Tuning an antibody Fv against holo-[acyl-carrier-protein] synthase

The starting design is an antibody Fv modelled on a largely helical patch of bacterial holo-[acyl-carrier-protein] synthase. All structures and binding effects here are inferred by computation rather than observed.

Target: MIKGIGVDIIDIPRIKKMISGEGRFVEKIYSQNEIRYCQSKYRKEVHYAARFAAKEAFFKALGTGWRYGMKWQDISVEHDELGKPEIKLTGKTLENFNKNQCSHIHLSITHTKEYAAAVVVIE

Starting design: VH: EVQLVQSGAEVKKPGASVKVSCKASGYTFTDYEISWVRQAPGQRLEWMGYINPKNGKTKYNEKFTGRVTITRDTSASTAYMELSSLRSEDTAVYYCARTFPTVRGAPDYDVYYWGQGTLVTVSS VL: DIQMTQSPSSLSASVGDRVTITCRASQDIFIFLNWYQQKPGKAPKLLLYYAASLQSGVPSRFSGSGSGTDYTLTISSLQPEDFATYFCQQYLSAPETFGGGTKVEIK

Folding the sequences together gives this model.
Amino acid sequence: MIKGIGVDIIDIPRIKKMISGEGRFVEKIYSQNEIRYCQSKYRKEVHYAARFAAKEAFFKALGTGWRYGMKWQDISVEHDELGKPEIKLTGKTLENFNKNQCSHIHLSITHTKEYAAAVVVIE
Amino acid sequence: EVQLVQSGAEVKKPGASVKVSCKASGYTFTDYEISWVRQAPGQRLEWMGYINPKNGKTKYNEKFTGRVTITRDTSASTAYMELSSLRSEDTAVYYCARTFPTVRGAPDYDVYYWGQGTLVTVSS
Amino acid sequence: DIQMTQSPSSLSASVGDRVTITCRASQDIFIFLNWYQQKPGKAPKLLLYYAASLQSGVPSRFSGSGSGTDYTLTISSLQPEDFATYFCQQYLSAPETFGGGTKVEIK
Repeated sequence: MIKGIGVDIIDIPRIKKMISGEGRFVEKIYSQNEIRYCQSKYRKEVHYAARFAAKEAFFKALGTGWRYGMKWQDISVEHDELGKPEIKLTGKTLENFNKNQCSHIHLSITHTKEYAAAVVVIE
Repeated sequence: EVQLVQSGAEVKKPGASVKVSCKASGYTFTDYEISWVRQAPGQRLEWMGYINPKNGKTKYNEKFTGRVTITRDTSASTAYMELSSLRSEDTAVYYCARTFPTVRGAPDYDVYYWGQGTLVTVSS
Repeated sequence: DIQMTQSPSSLSASVGDRVTITCRASQDIFIFLNWYQQKPGKAPKLLLYYAASLQSGVPSRFSGSGSGTDYTLTISSLQPEDFATYFCQQYLSAPETFGGGTKVEIK
């Protein structure tokens, strides 16, 4: 049963500006795994933007609002053995996800030169 | 219980300096930044700067450049804010606040705690 | 610097009313926004962080929403103890900046 769906689109140049700053944006939003992955890429801003959109789409799909202890770093976009992006949850965000009797997270990401978009389906 | 206890009210003359203390308890002092904020009568809050108590690094609001110094003593779990060359418009309640974690992976919920405020009055 | 503009500057409402306060940033702050309640002579009390995350001990009648430059604090059913000034704070970039506040008065 689909519990929720979320979609988000984000301006890549805006993310590029934010990631070039003092690092507070990056350290507060992204997991360490995501930072290592994105920093290894030629167009870092594309990969950061895609992950930001995925996290926003996840929160929209969850629909419960904030629960005590949840944080954006808990939602990590990683890759399966085939290289497909997937969301892994940790911490209080994972606990909240399980409490809402959710079981699966489906993620799809796309981008153009200027925008990244993500769709998340939770069941 | 997280607490930030500030030093008492002060009355100063123009041109003097004031040093306000902020003693933290109930948590590991070096795990969270301490920010300083002031509120003049009837006005909005104004951010002055912060310190990372783990390494002593600071960032200041440029409005106060040259006049504000934020320091800490980790052995006393205490942060300090010193404002020099005081003017009458520096009359305000000065607050310290615990804000962001200094280490990755530390809890970032339930992080914001404020001291009780310190009234600094600058008058001739 | 990122300017924060709140509206309204004040409002009057009855117990039980739904109250909505908005905060607009001069540029995208990516949900790095706090909401505070402040009563006369007291330090600010954090209500919400990350725009919508409820601080421990804060009643569930308080909620937040928004993204980008536009953010909203909602009190779903106003209580007598909610008489106070409410303001937002962006903490994306230094200098951190605060809204001018919204004074909520109970009719």

Numbering runs sequentially along each chain. Binder residues carry VH or VL, and unprefixed residues belong to the target. VL F30, VL F32 and VL L92 cover a hydrophobic surface around F25, while VL I31 and VL Y50 lie against W72. VH E33 and VL E96 form salt bridges with R24, and CDR-H3 reaches E27, K28 and K71. Each design is compared with the baseline, the best so far, which changes only when beaten.

1. VH R104→L replaces a CDR-H3 arginine that forms a salt bridge with E27, hydrogen-bonds to the E27 and Y30 backbones, and rests on S31 and Q32. Is the predicted effect enhancing, neutral or detrimental? Result: Detrimental. No reliable binding mode emerges. The starting arrangement probably depends on these polar links, which leucine's side chain cannot make.

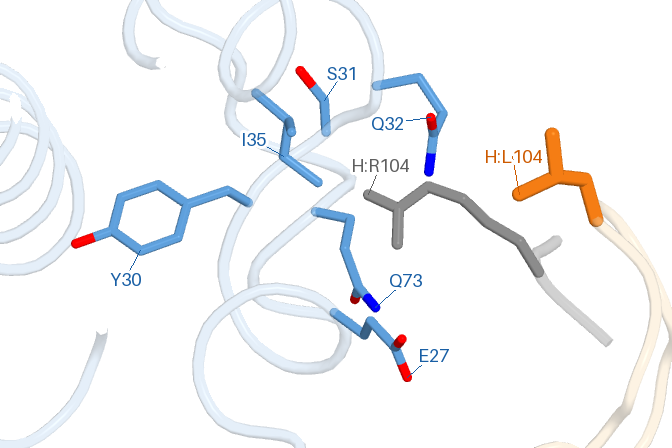
VH R104→L near E27, Y30, S31 and Q32, with the old side chain gray, the new one orange and target residues blue. Here and below, any dashes link polar atoms that lie close in one sampled model; the text follows the consensus of the predictions, so the two can differ.

2. VH Y50→E changes a CDR-H2 tyrosine that only grazes R24. Does it at least equal the baseline's predicted binding? Result: Yes, it roughly matches it. Glutamate also just brushes R24, apparently gaining little from its opposite charge.

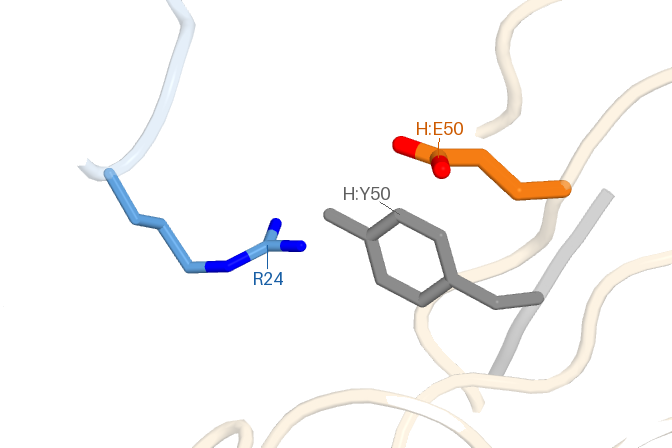
VH Y50→E beside R24.

3. VL Y49→K + VL S53→T alters a framework tyrosine skimming W66 and G69, and a CDR-L2 serine skimming W66. Is predicted binding impaired? Result: Yes. The model cannot place this Fv with confidence. Such faint original contacts do not explain the loss, and neither mutation can be singled out.

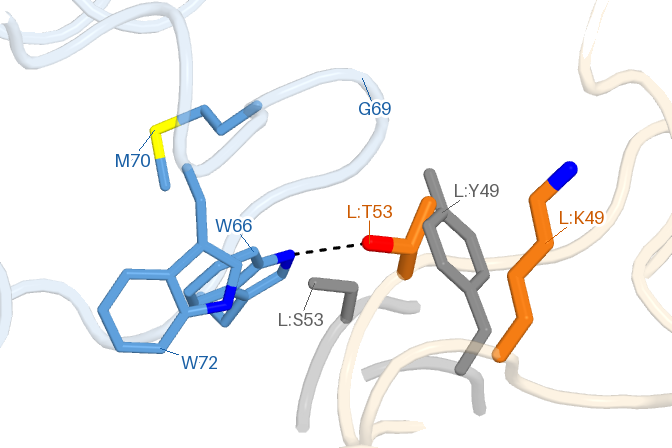
VL Y49→K + VL S53→T near W66, G69, M70 and W72.

4. VH A106→S + VL S53→D changes residues in faint contact with K71 and W66, respectively. Does predicted affinity rise, hold or fall? Result: It falls. The docking is again uncertain, and the contacts offer no clear cause.

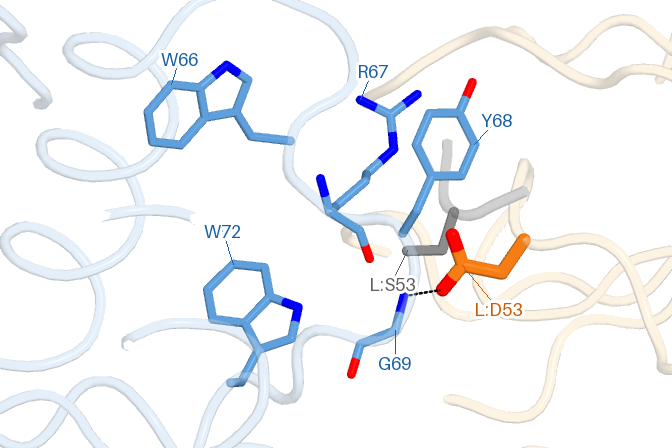
VL S53→D near W66, R67, Y68, G69 and W72.

5. VH Y50→R + VL F32→L replaces the tyrosine grazing R24 and a CDR-L1 phenylalanine lying against F25, K28 and I29. Does the pair clear the baseline's bar? Result: Yes, predicted binding far surpasses it, making this the new baseline. VL L32 keeps contact with K28, while VH R50 sits near the like-charged R24. VL Y50 gains hydrogen bonds to Q73 and the K28 backbone, VL A52 meets R67, and VH R104 loses its bridge to E27. The smaller leucine may let CDR-L2 settle closer, though this design alone cannot divide the credit.

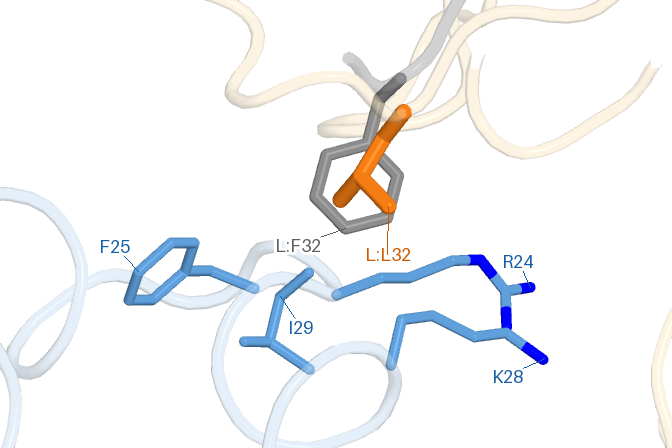
VL F32→L among R24, F25, K28 and I29.

6. VL D28→Q replaces a CDR-L1 aspartate that now forms a salt bridge with R14. Does this weaken predicted binding? Result: Yes, severely. Glutamine only brushes I10 and R14. It is polar but uncharged, so the lost ion pair is the likely cause.

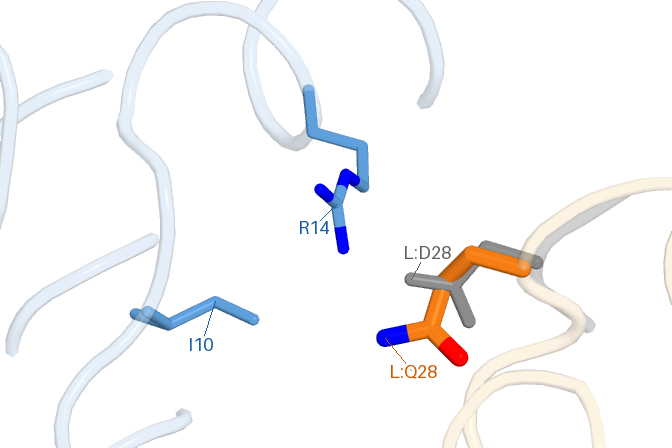
VL D28→Q beside I10 and R14.

7. VH F100→H swaps the CDR-H3 ring resting against R24 and K28. Is the predicted effect enhancing, neutral or detrimental? Result: Enhancing, and this becomes the baseline. Histidine retains both contacts and adds a hydrogen bond to K28, although VL Y50 loses its bond to Q73. A polar ring plausibly suits these long basic side chains, with their greasy stems and charged tips.

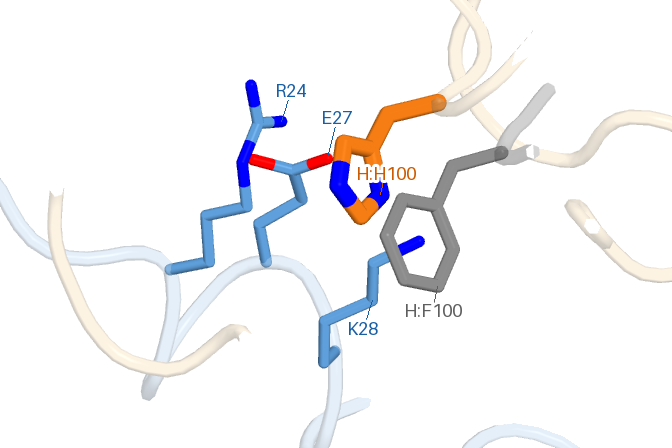
VH F100→H near R24, E27 and K28.

8. VH R104→L returns, with the arginine now simply resting on Q32. Does predicted binding keep up with the baseline? Result: Yes, it is about level, and the baseline stays. Leucine also rests on Q32, and VL Y50 regains its bond to Q73. Unlike in design 1, there is no salt bridge to lose, which probably explains the tolerance.

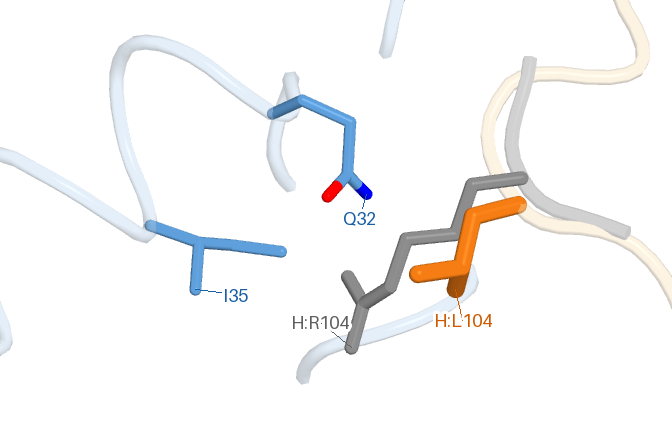
VH R104→L beside Q32 and I35.

9. VL L32→W + VL Y50→L replaces the leucine against K28 and I29, and a tyrosine that lies along K28, K71 and W72 and hydrogen-bonds to the K28 backbone. Does predicted binding suffer? Result: Yes, badly. No trustworthy complex is found. Tryptophan may crowd the site, and leucine lacks tyrosine's ring and hydroxyl; either could be responsible.

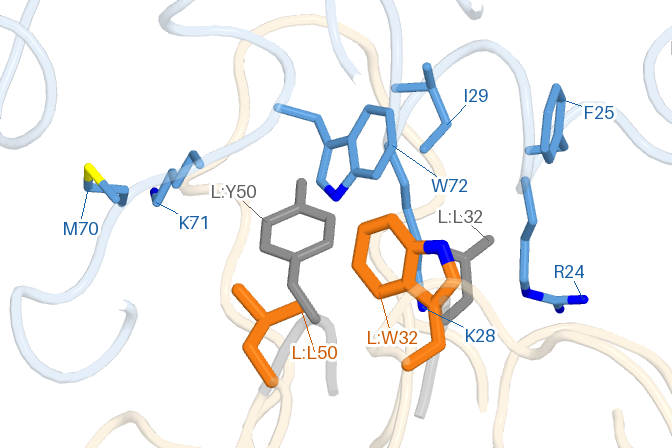
VL L32→W + VL Y50→L near F25, K28, I29, K71 and W72.

10. VH R50→Y restores tyrosine in place of the arginine near R24. How would you classify the predicted effect? Result: Neutral, so arginine stays. Tyrosine grazes R24, and VL Y50 again bonds to Q73. Since this reversal makes little difference, VL F32→L probably drove the gain in design 5.

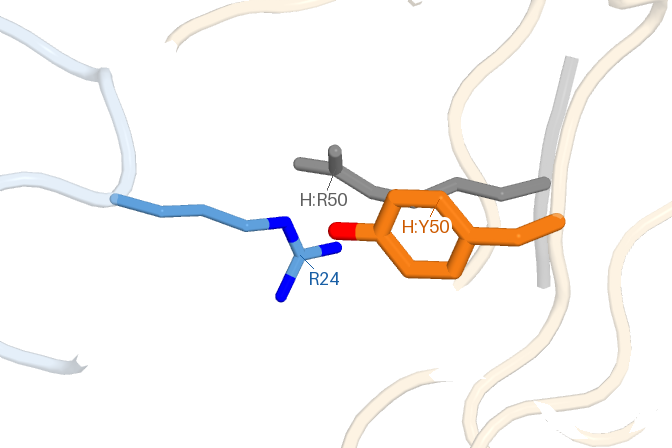
VH R50→Y beside R24.

11. VL S53→D + VL Y91→D changes a serine now hydrogen-bonded to the M70 backbone and a CDR-L3 tyrosine against K28. Is predicted binding at least as good as the baseline's? Result: No, it falls far short. The Fv's placement becomes unreliable. Aspartate may be a poor substitute for the serine's hydroxyl or the tyrosine's broad ring, but the effects are not separated.

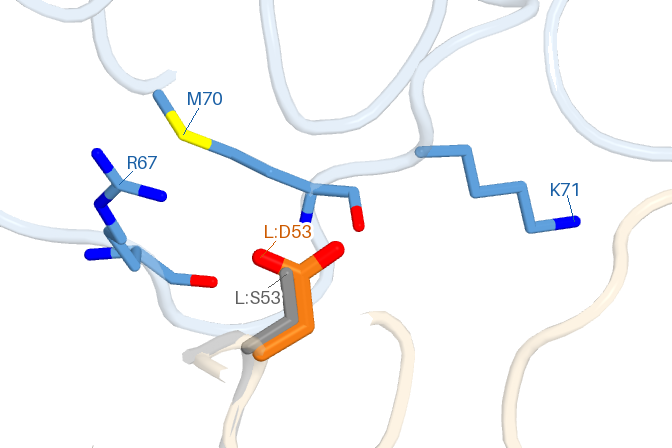
VL S53→D near R67, M70 and K71, with the variant overlaid on the earlier pose.

12. VH H100→E replaces the histidine that touches R24 and K28 and hydrogen-bonds to the latter. Is predicted binding impaired? Result: Yes. Glutamate forms a salt bridge with K28 but no longer lies against R24. VH R50 meets R24 and VL S56 meets Y68, while VH Y109 leaves K71. A ring spanning both basic residues seems worth more than the new ion pair.

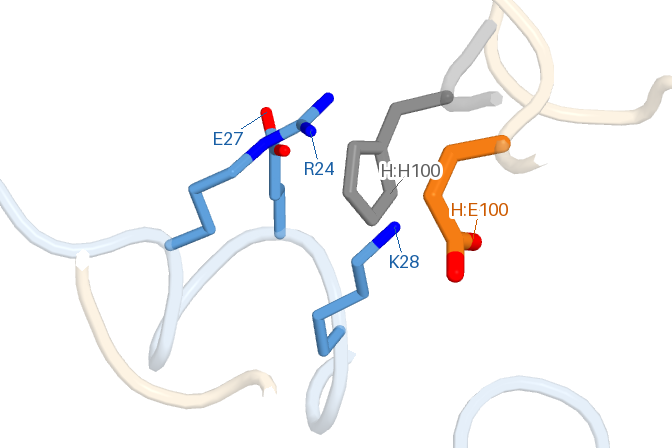
VH H100→E near R24, E27 and K28.

13. VH R104→L + VL A52→S changes the arginine on Q32 and a CDR-L2 alanine against R67. Does predicted affinity rise, hold or fall? Result: It rises, giving a new baseline with a shifted pose. VL S52 keeps R67 and hydrogen-bonds to the G69 backbone through both its hydroxyl and its own backbone. VH L104 rests on E27, and new backbone hydrogen bonds link VH L104 to Q32, VH G105 to Q73 and VL F30 to W72. VH D108 meets K28, while VH Y109 leaves K71 and VL L54 leaves Y68. The leucine alone was neutral in design 8, so the serine likely supplies the gain, perhaps jointly with it.

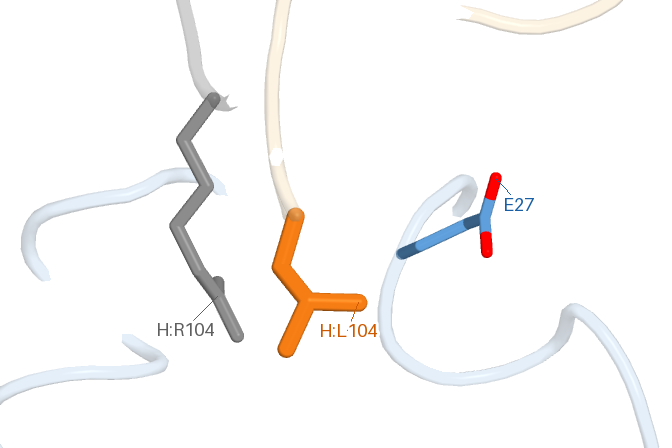
VH R104→L beside E27, with the old binder overlaid on the new pose.

14. VH E33→D + VL S52→H alters the CDR-H1 glutamate paired with R24 and the serine bonded to G69. Does the pair clear the baseline's bar? Result: No, predicted binding is far weaker. Aspartate keeps the salt bridge. Histidine touches W66, R67 and M70 and bonds to the R67 backbone, but the G69 bonds vanish, as do the CDR-H3 links to Q32, Q73 and K28. Its bulk may be the problem, though the shorter acid could contribute.

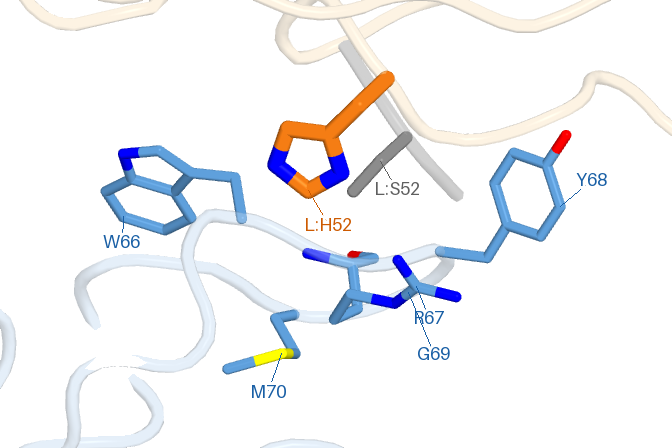
VL S52→H near W66, R67, Y68, G69 and M70.

15. VH R50→S + VL L92→G replaces the arginine near R24 and a CDR-L3 leucine against M18 and F25. Does this weaken predicted binding? Result: Yes, sharply. Serine just brushes R24. Glycine preserves a backbone hydrogen bond with R24 but leaves M18 and F25, and the pose moves, breaking the CDR-H3 bonds to Q32 and Q73. Given the earlier tolerance at VH position 50, lost hydrophobic packing is the likelier cause.

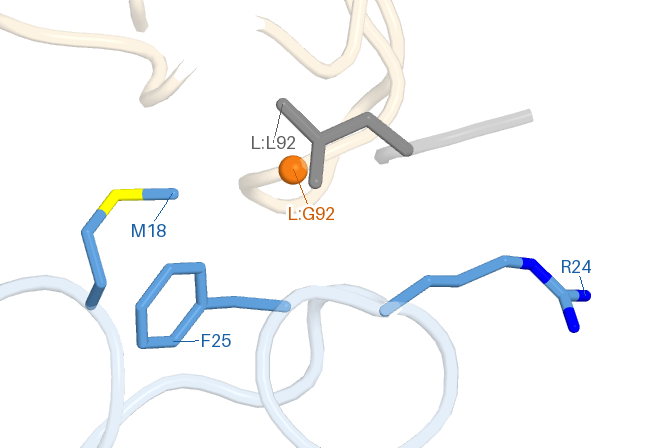
VL L92→G near M18, R24 and F25.

16. VH D108→E + VL S52→Y changes the serine bonded to G69 and a CDR-H3 aspartate that pairs with K28 and bonds to K71 through its backbone. Is the predicted effect enhancing, neutral or detrimental? Result: Strongly detrimental. Glutamate holds no lasting target contact, tyrosine only skims R67, and the shifted pose loses the CDR-H3 bonds to Q32 and Q73. Either larger side chain could be spoiling the fit.

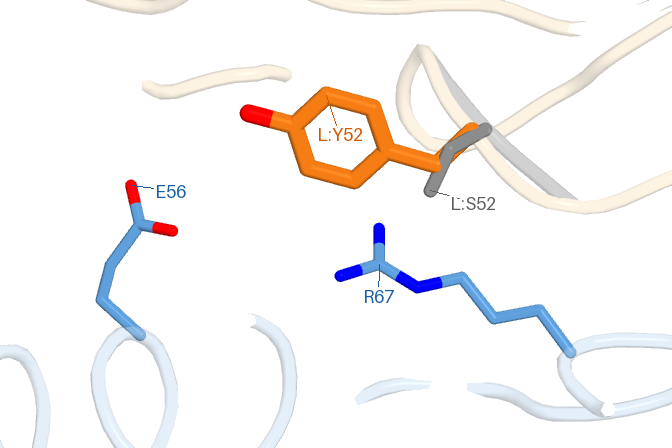
VL S52→Y near E56 and R67, with the old binder overlaid on the new pose.

The best overall is design 13, carrying VH Y50→R + VH F100→H + VH R104→L + VL F32→L + VL A52→S. Its interface is confidently modelled, and its predicted binding is far better than the start's.

Final design: VH: EVQLVQSGAEVKKPGASVKVSCKASGYTFTDYEISWVRQAPGQRLEWMGRINPKNGKTKYNEKFTGRVTITRDTSASTAYMELSSLRSEDTAVYYCARTHPTVLGAPDYDVYYWGQGTLVTVSS VL: DIQMTQSPSSLSASVGDRVTITCRASQDIFILLNWYQQKPGKAPKLLLYYASSLQSGVPSRFSGSGSGTDYTLTISSLQPEDFATYFCQQYLSAPETFGGGTKVEIK

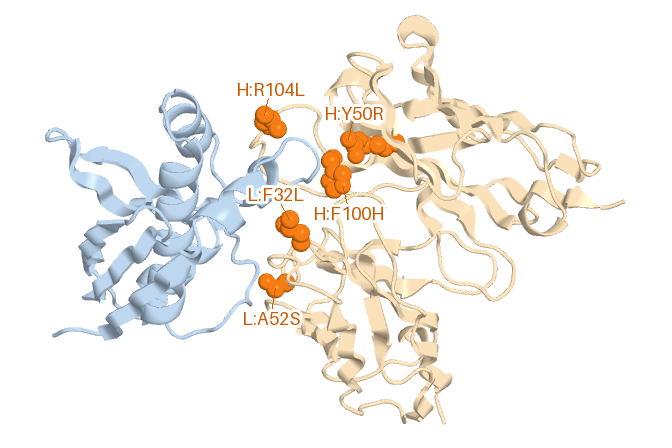
The final complex, with the target pale blue, the binder pale orange and side chains that differ from the start as orange spheres.

What does this target want? The predictions favor hydrophobic cover for M18 and F25, supplied by VL F30 and VL L92, surrounded by acids facing basic residues: VL D28 at R14, VH E33 and VL E96 at R24, and VH D108 at K28. Around K28 they favor a polar ring at VH H100 and a modest hydrophobic side chain at VL L32, with VL Y50 and VL Y91 retained. Beside G69 they favor the small hydroxyl-bearing VL S52. VH position 50 is permissive, and VH position 104 accepts leucine once the arginine's bridge to E27 is gone.

The predictions argue against neutralizing VL D28 or trading VH H100 for an acid. On the weaker evidence of paired mutations, they also discourage bulky rings at VL positions 32 and 52, substitutions at VL S53, and stripping away the packing of VL Y50, VL Y91 or VL L92.